Designing a minibinder for a DUF2087 domain-containing protein

The starting design is a 94-residue minibinder that lays its beta strands against the helices and loops of a DUF2087 domain-containing protein.

Target sequence: MSQKERNVADLFSGGRLIAVPRRAARREQLLAHLAETLFEEGRAYTEPEVNDALRTVHDDCSALRRYLITSGLLTRTRDGSSYRRPDTGESAIPGTTPAA

Starting design: MKEILNKNIEVELEENINGELVLLIYDKKTGELLAYGIVADKPLIDFVYKNEKGKEEIKTYSASEIMKLFKKSFKKSKSKHYSIFKKLVKKEEQ

Folding the sequences together gives this model.
Amino acid sequence: MSQKERNVADLFSGGRLIAVPRRAARREQLLAHLAETLFEEGRAYTEPEVNDALRTVHDDCSALRRYLITSGLLTRTRDGSSYRRPDTGESAIPGTTPAA
Amino acid sequence: MKEILNKNIEVELEENINGELVLLIYDKKTGELLAYGIVADKPLIDFVYKNEKGKEEIKTYSASEIMKLFKKSFKKSKSKHYSIFKKLVKKEEQ
């Protein structure tokens, strides 16, 4: 936990994110931190709500939103009307069906 | 999508926290994420990109179609994720 917090602290200056890392491992650390601090598990959000939360740390909230989706830390409906941070038990691989 | 294909792009493949293969398309000059798709183990990939009006659009492609669209960009990839993607394309071509 403290190592995780130390690893992301270097990405911020004055409470604002300096840049989104291109390296997947570093970016995932950042995204996990953002998901945990900005969003409640299992709660549904509109896209403006997601953007408003992300805008507190970065001007280009759309880039962060897309990374949160691709990382699997957030999910969304196809039309983008609803975003959700899945509960730990719901982060199963898409396309995987529970036992029939 | 053609507007993205005409740009100087970089294609990356990554594995997310759910073990899903993710395709990321960057503008090579700016580093901007232009498009993405979660490949997973599905035969079809919803590819999300910003259209010419700046709105997000979704187009659905097969792994084979994605490989053909970005063939030049994939040709130099040596990542383990590219090998996984190629296997998916081969399964589709069966």
């Amino acid at each position: 936990m403290s190592q995780k917090e130390r690893n992301v602290a270097d990405l911020f200056s004055g409470g604002r994110l300096i840049a989104v890392p291109r390296r997947a491992a570093r970016r995932e650390q950042l995204l996990a931190h953002l998901a945990e601090t900005l969003f409640e598990e299992g709660r549904a959000y509109t896209e403006p709500e997601v953007n408003d939360a992300l805008r507190t740390v970065h001007d280009d909230c759309s880039a962060l939103r897309r990374y949160l989706i691709t990382s699997g830390l957030l999910t969304r409906t196809r039309d983008g009307s609803s975003y959700r941070r899945p509960d730990t038990g719901e982060s199963a691989i898409p396309g995987t069906t529970p036992a029939a | 999508m053609k507007e993205i294909l005409n740009k100087n792009i970089e294609v990356e493949l990554e594995e997310n926290i759910n073990g899903e293969l993710v395709l990321l398309i960057y503008d090579k000059k700016t580093g901007e994420l232009l498009a993405y798709g979660i490949v997973a183990d599905k035969p079809l990939i919803d590819f999300v990109y910003k259209n010419e009006k700046g709105k997000e659009e979704i187009k659905t492609y097969s792994a084979s179609e994605i490989m053909k669209l970005f063939k030049k960009s994939f040709k130099k990839s040596k990542s383990k994720h590219y090998s996984i993607f190629k296997k998916l394309v081969k399964k589709e071509e069966q």

The binder's Val22, Leu24 and Tyr36 gather around target Thr70, while Asn16 and Tyr26 make hydrogen bonds nearby. Around them, acidic side chains pair with target arginines. All structures and effects on binding come from a computational model, not from measurement. Below, target residues are marked as such, and all others belong to the binder.

1. Glu56 forms salt bridges with target Arg65, Arg66 and Arg76, close to target Glu47. What does shortening it with Glu56→Asp do? Prediction: Binding is weaker than for the start, and the model finds no reliable placement. Aspartate keeps the charge but may lack the reach in this setting.

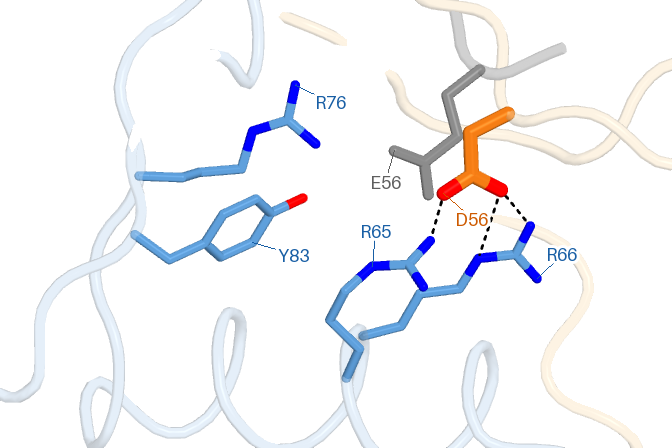
Glu56→Asp beside target Arg65, Arg66 and Arg76, with the old side chain gray, the new one orange and target residues blue. Throughout, dashed lines are the polar contacts of just the one model drawn; some don't hold up in repeat predictions, and the text doesn't count them.

2. Glu14 pairs with target Arg27, Tyr26 contacts target Arg22 and Tyr67, and Glu56 faces the arginine cluster. How do Glu14→Gln, Tyr26→His and Glu56→Arg fare together? Prediction: The candidate is less likely to bind, by the model, and its pose is uncertain. Losing acids and adding a positive charge probably suits this basic surface poorly.

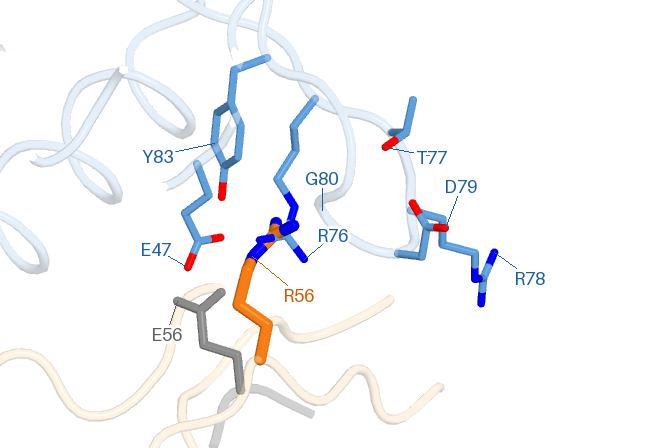
Glu56→Arg, overlaid on the earlier pose, near target Glu47, Arg76 and Arg78.

3. Val48 only grazes target Arg76. What happens with the longer, polar side chain of Val48→Gln? Prediction: Modelled affinity decreases, and no dependable pose emerges. So slight a contact explains little, though valine's preference for strands may matter.

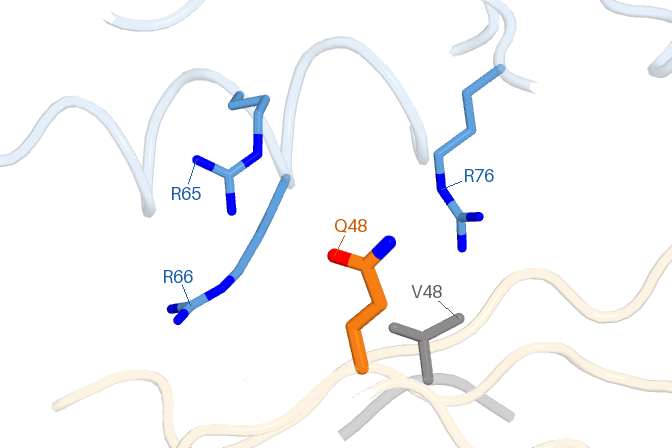
Val48→Gln with target Arg65, Arg66 and Arg76.

4. Lys50 lies near target Arg66. What follows from reversing its charge with Lys50→Glu? Prediction: The modelled interface improves greatly, making this the best design so far. Glu50 makes only marginal contact with target Arg66, so relief of repulsion is the likely cause. Elsewhere, Asn18 gains contact with target Ile93, and Leu33 stops packing against target Arg66.

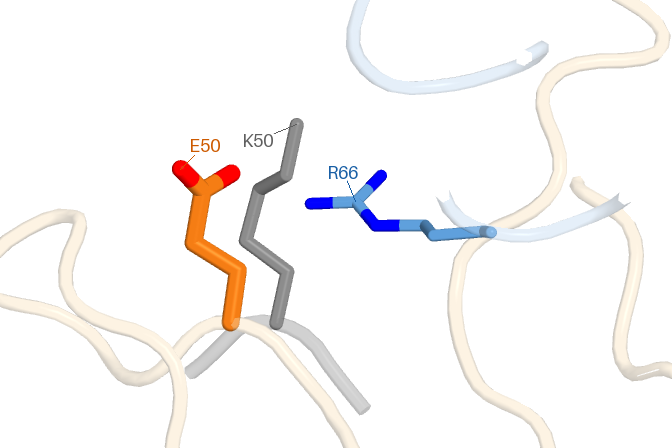
Lys50→Glu beside target Arg66.

5. Glu14 and Asp46 pair with target Arg27 and Arg78 respectively, while Ile17 rests on target Glu28, Gly72 and Leu73. What comes of Glu14→Ile, Ile17→Lys and Asp46→Glu? Prediction: Binding is much weaker. Glu46 keeps its salt bridge and Lys17 still meets target Leu73, but the bridge to target Arg27 disappears, as do hydrogen bonds from Tyr26 and Thr60. These polar losses may add up, though no single mutation can be blamed.

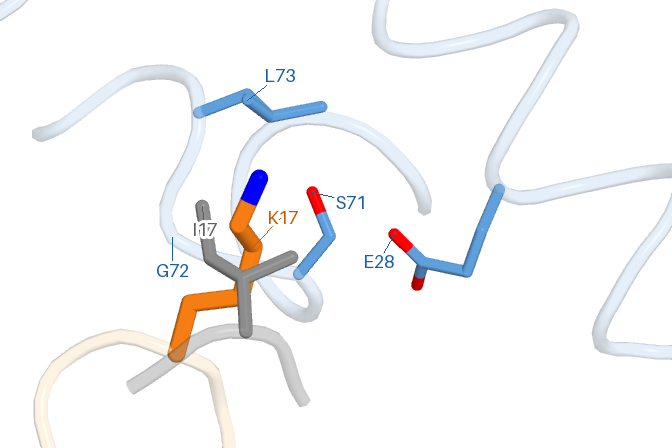
Ile17→Lys with target Glu28, Ser71, Gly72 and Leu73.

6. Asn18, in a loop, touches target Ala92 and Ile93. How does Asn18→Met compare? Prediction: The modelled interface deteriorates. Methionine spreads over target Gly72, Ser91, Ala92 and Pro94, while Ile17 loses target Gly72. The new packing may come at its neighbour's expense, but the contacts offer no clear explanation.

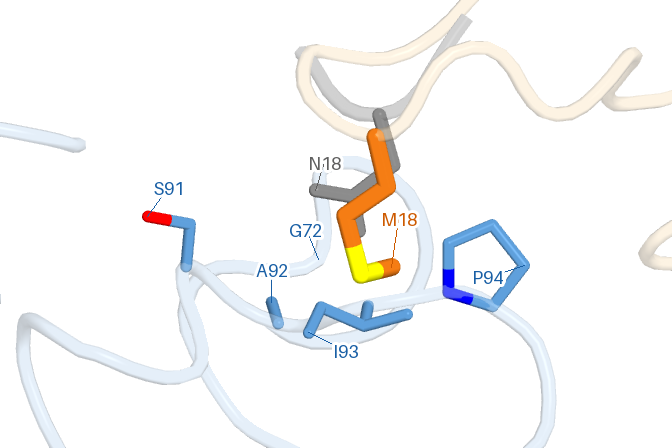
Asn18→Met among target Gly72, Ser91, Ala92 and Pro94.

7. Tyr36, on the third strand, lies against target Arg66, Ile69 and Thr70. What does Tyr36→Arg do? Prediction: The candidate is far less likely to bind, and the model cannot place it with confidence. The swap probably removes a broad packing surface while bringing positive charge up to target Arg66.

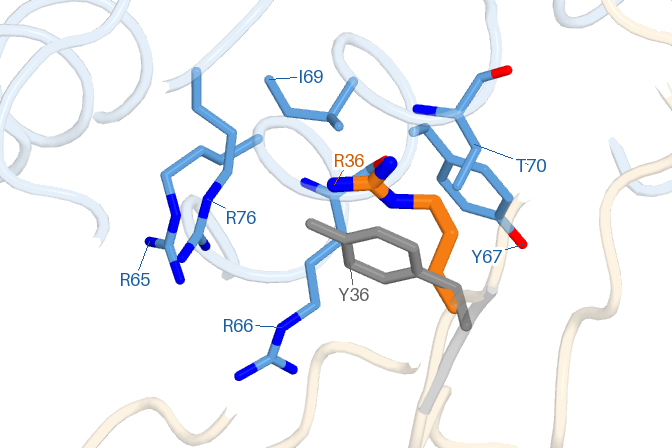
Tyr36→Arg, overlaid on the earlier pose, with target Arg66, Ile69 and Thr70.

8. Glu14 pairs with target Arg27, Glu50 brushes target Arg66, and Glu56 bridges the arginine cluster. What about Glu14→Asp, Glu50→Asp and Glu56→Met? Prediction: Computed affinity decreases, and the binder sits differently. Asp14 now pairs with target Arg66, Asp50 has no lasting partner, and Met56 meets target Thr88 and Ala92. Losing the charge at position 56 may help free the binder to shift.

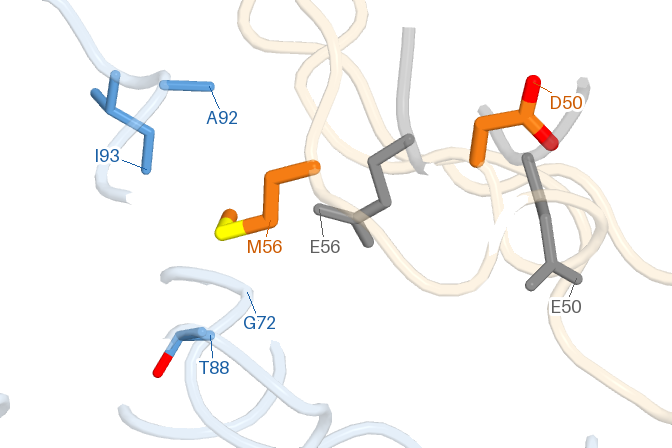
Glu56→Met and Glu50→Asp, with the old binder overlaid on the new pose, and target Thr88 and Ala92.

9. Val22, on the second strand, sits against target Thr70. What is the effect of introducing a hydroxyl with Val22→Ser? Prediction: Binding is weaker. Serine keeps the contact and hydrogen-bonds to that threonine's backbone, but Ile17 loses target Glu28 and Asn18 loses target Ile93. The new bond may not repay the cost of taking a hydroxyl out of water.

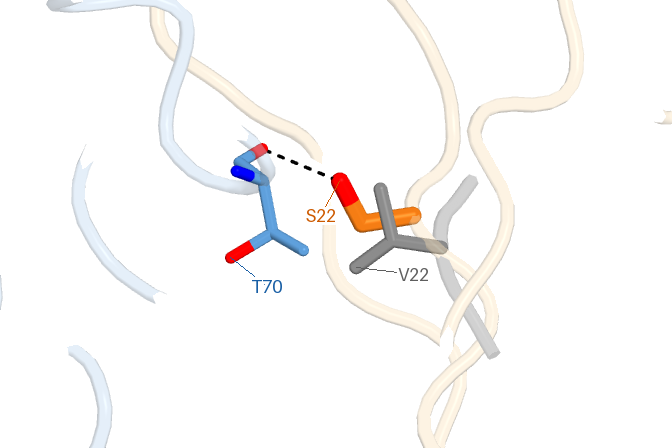
Val22→Ser beside target Thr70.

10. Asn16 hydrogen-bonds to the backbone of target Thr70, Ile17 to that of target Ser71, and Glu56 holds the arginine cluster. Where do Asn16→Ser, Ile17→Ser and Glu56→Pro lead? Prediction: Modelled affinity decreases sharply, leaving no trustworthy pose. The serines offer less packing surface, and proline removes a charge and may distort the fifth strand.

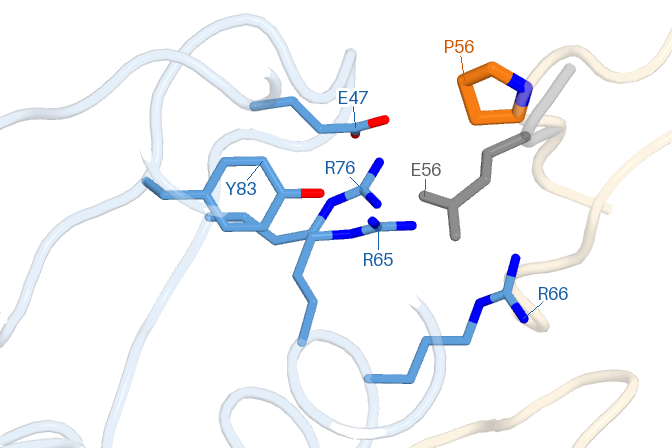
Glu56→Pro, overlaid on the earlier pose, with target Arg65, Arg66 and Arg76.

11. Glu32 sits in a loop with no stable target contact. Does Glu32→Ser make a difference? Prediction: The candidate is more likely to bind, by the model, so Ser32 joins Glu50 in the best design so far. Serine hydrogen-bonds to target Asp60 and Leu33 regains its packing on target Arg66, although Asn18 loses target Ile93. A small hydrogen-bond donor plausibly suits this acidic spot better than another acid.

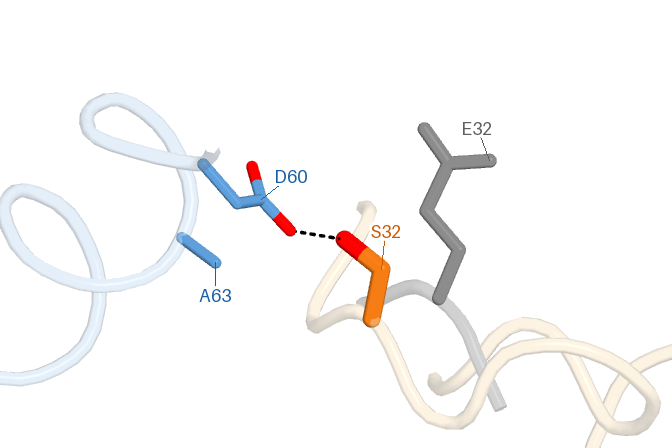
Glu32→Ser with target Asp60 and Ala63.

12. Asn18 now rests on target Ala92. What changes with Asn18→Leu? Prediction: Expected affinity is essentially unchanged, and Asn18 stays. Leucine just skims target Gly72, which Ile17 no longer touches. As with methionine, a hydrophobic side chain seems to offer no advantage here.

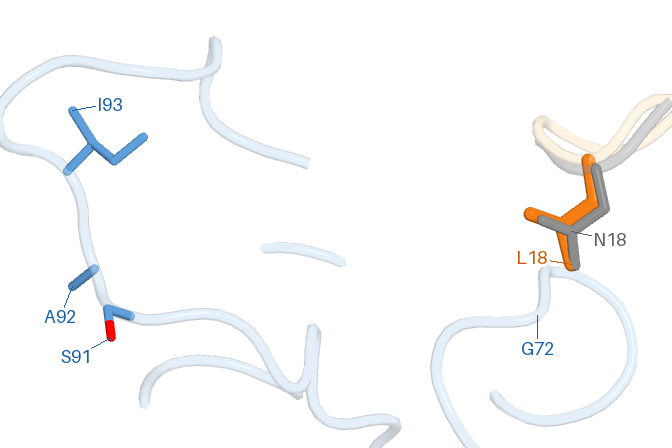
Asn18→Leu near target Gly72, Ala92 and Ile93.

13. Asn8 has no regular target partner, Ser32 bonds to target Asp60, and Glu56 pairs with the arginine cluster. How do Asn8→Leu, Ser32→Glu and Glu56→Lys perform? Prediction: Binding is far weaker, with no convincing placement. Glu32 and Lys56 would both face like charges, a plausible cause, although their effects are not separated from that of Leu8.

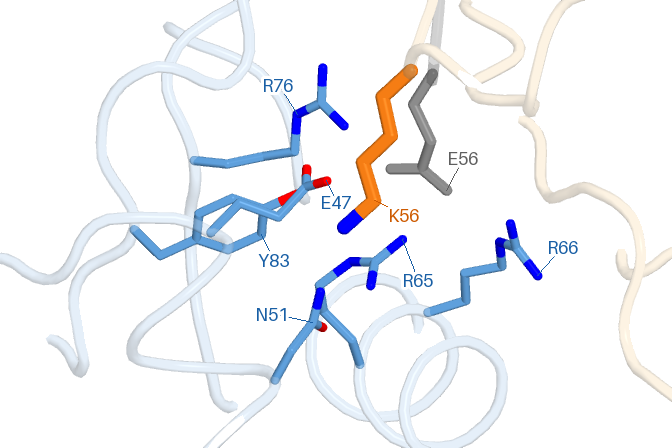
Glu56→Lys, overlaid on the earlier pose, with target Arg65, Arg66 and Arg76.

14. Glu10 and Asp46 form salt bridges with target Arg22 and Arg78 respectively, and Val48 lies at the edge of target Arg76. What results from Glu10→Gln, Asp46→Asn and Val48→Glu? Prediction: The modelled interface deteriorates severely. Gln10 scarcely reaches its arginine, Asn46 makes a hydrogen bond in place of a salt bridge, and Glu48 takes over target Arg76 from Glu56. Moving that bridge probably cannot make up for the ones removed.

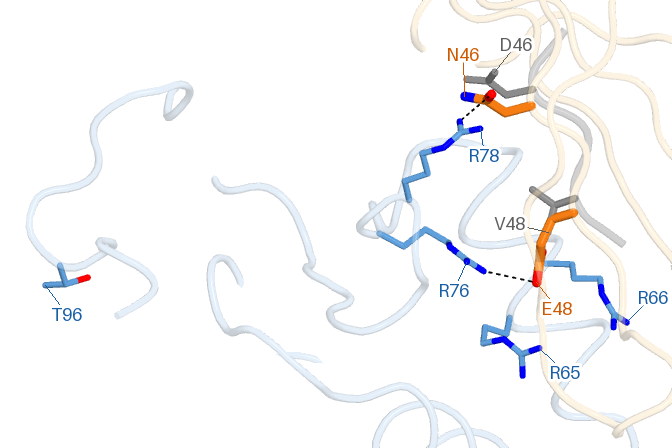
Val48→Glu and Asp46→Asn with target Arg76 and Arg78.

15. Glu20 lightly touches target Ile93 and Pro94, Ser32 bonds to target Asp60, and Glu56 engages the arginine cluster. What do Glu20→Asp, Ser32→Tyr and Glu56→Gln bring? Prediction: Computed affinity decreases greatly. Asp20 loses contact, Tyr32 leans on target Asp60 and Ala63, and Gln56 hydrogen-bonds to target Glu47 and Tyr83. These contacts seem a poor exchange for the salt bridges and the serine's bond.

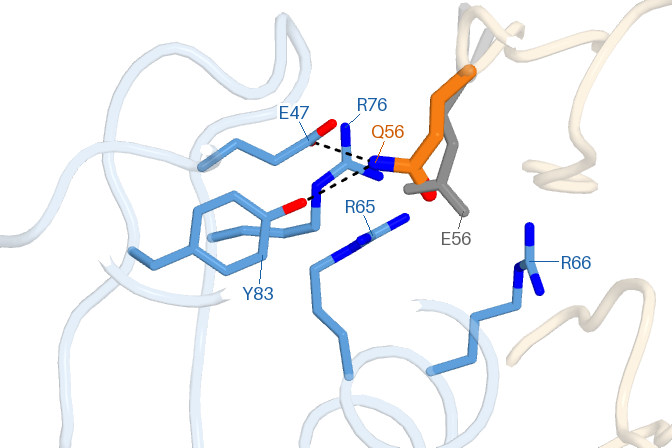
Glu56→Gln with target Glu47, Arg65, Arg66 and Tyr83.

16. Glu12 now only brushes target Arg22, Asn18 touches target Ala92, and Leu33 lies against target Ala63, Arg66 and Tyr67. How does the model treat Glu12→Lys, Asn18→Glu and Leu33→Val? Prediction: Binding becomes much less likely. Val33 preserves the leucine's contacts, but Glu18 touches little, Ile17 loses target Gly72 and Leu73, and Lys12 sits near target Arg22. Repulsion and looser loop packing may both contribute.

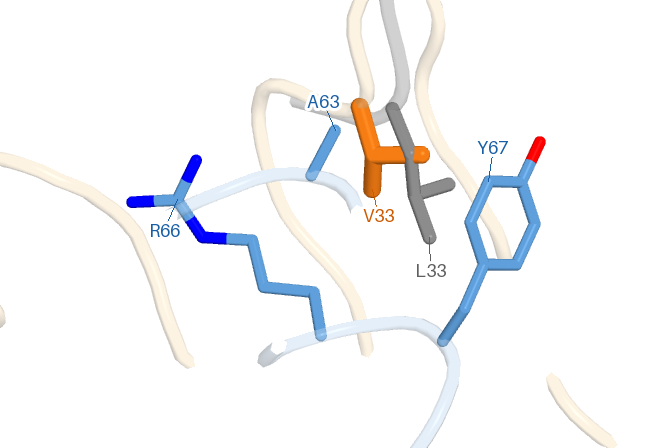
Leu33→Val against target Ala63, Arg66 and Tyr67.

17. Ile58, on the fifth strand, presses against target Arg78. What happens with Ile58→Ser? Prediction: Modelled affinity increases, and Ser58 is carried forward. Serine makes only faint contact with target Arg76 and Arg78, and Glu56 loses its bridge to target Arg76. The contacts do not explain the gain, though a small polar residue may sit more easily among these charges.

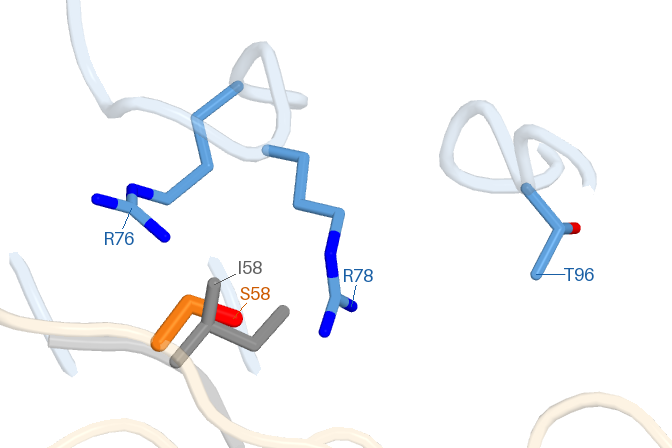
Ile58→Ser with target Arg76 and Arg78.

18. Ile17 touches target Glu28, Gly72 and Leu73, Leu34 grazes target Arg66, and Glu56 pairs with target Arg65 and Arg66. What follows from Ile17→Lys, Leu34→Ile and Glu56→Asp? Prediction: Binding is stronger, and all three mutations are kept. Lys17 rests on target Glu28, Ile34 remains peripheral, and Asp56 retains the salt bridges while its backbone hydrogen-bonds to target Glu47 and Arg76. None can be credited alone. Asp56 was unfavorable in candidate 1, so its effect may depend on the surrounding sequence.

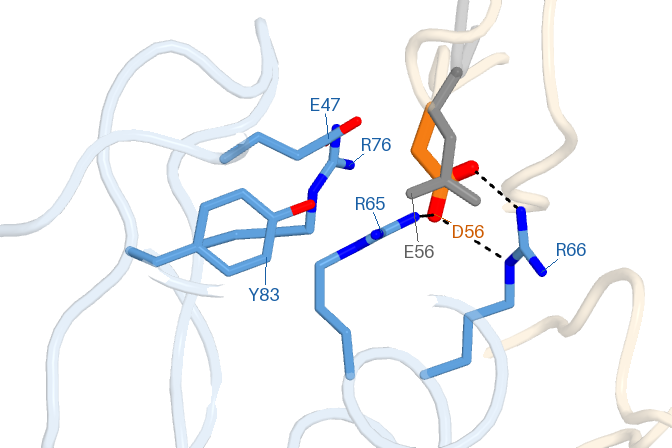
Glu56→Asp with target Glu47, Arg65, Arg66 and Arg76.

19. Leu33 nestles against target Ala63, Arg66 and Tyr67. What does an acid do here, in Leu33→Glu? Prediction: The modelled interface deteriorates, so Leu33 stays. Glutamate keeps the backbone hydrogen bond to target Arg66 and some packing, but loses target Ala63 and forms no salt bridge. This spot appears to prefer a nonpolar side chain despite the nearby arginine.

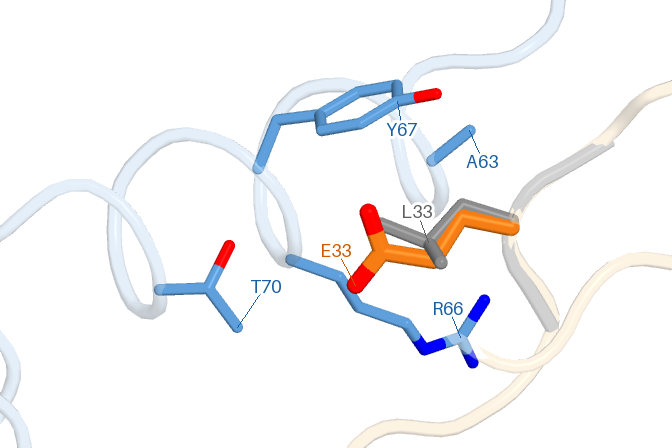
Leu33→Glu with target Ala63, Arg66 and Tyr67.

The best design overall is candidate 18, which carries Ile17→Lys, Glu32→Ser, Leu34→Ile, Lys50→Glu, Glu56→Asp and Ile58→Ser. Its predicted binding is far stronger than the start's, with a confidently modelled interface in which Glu50 forms a salt bridge with target Arg66.

Final design: MKEILNKNIEVELEENKNGELVLLIYDKKTGSLIAYGIVADKPLIDFVYENEKGKDESKTYSASEIMKLFKKSFKKSKSKHYSIFKKLVKKEEQ

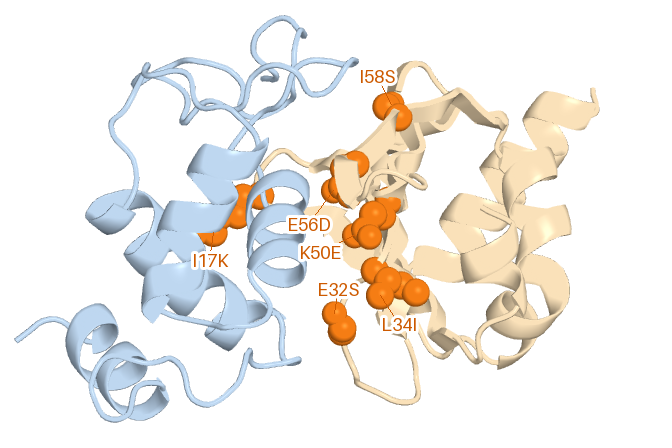
The final complex, with the target pale blue, the binder pale orange and side chains that differ from the start as orange spheres.

Against this target, the predictions favor a packed centre ringed by acids. Val22, Leu24 and aromatic Tyr36 cover target Thr70, with nonpolar Leu33 along the same helix and hydrogen bonds from Asn16, Tyr26 and Thr60. Acids at binder positions 10, 14, 46 and 50 meet target Arg22, Arg27, Arg78 and Arg66 respectively. Another at 56 meets target Arg65 and Arg66, though its preferred length may depend on context. Small, polar serine is favored at 32, beside target Asp60, and at 58.

The predictions disfavor positive charge facing the target's arginines, most clearly at binder positions 36 and 50, and every combination that removes the acid at 56. They also disfavor the polar replacements tried at 22, 33 and 48, and give no reward for hydrophobic side chains at 18.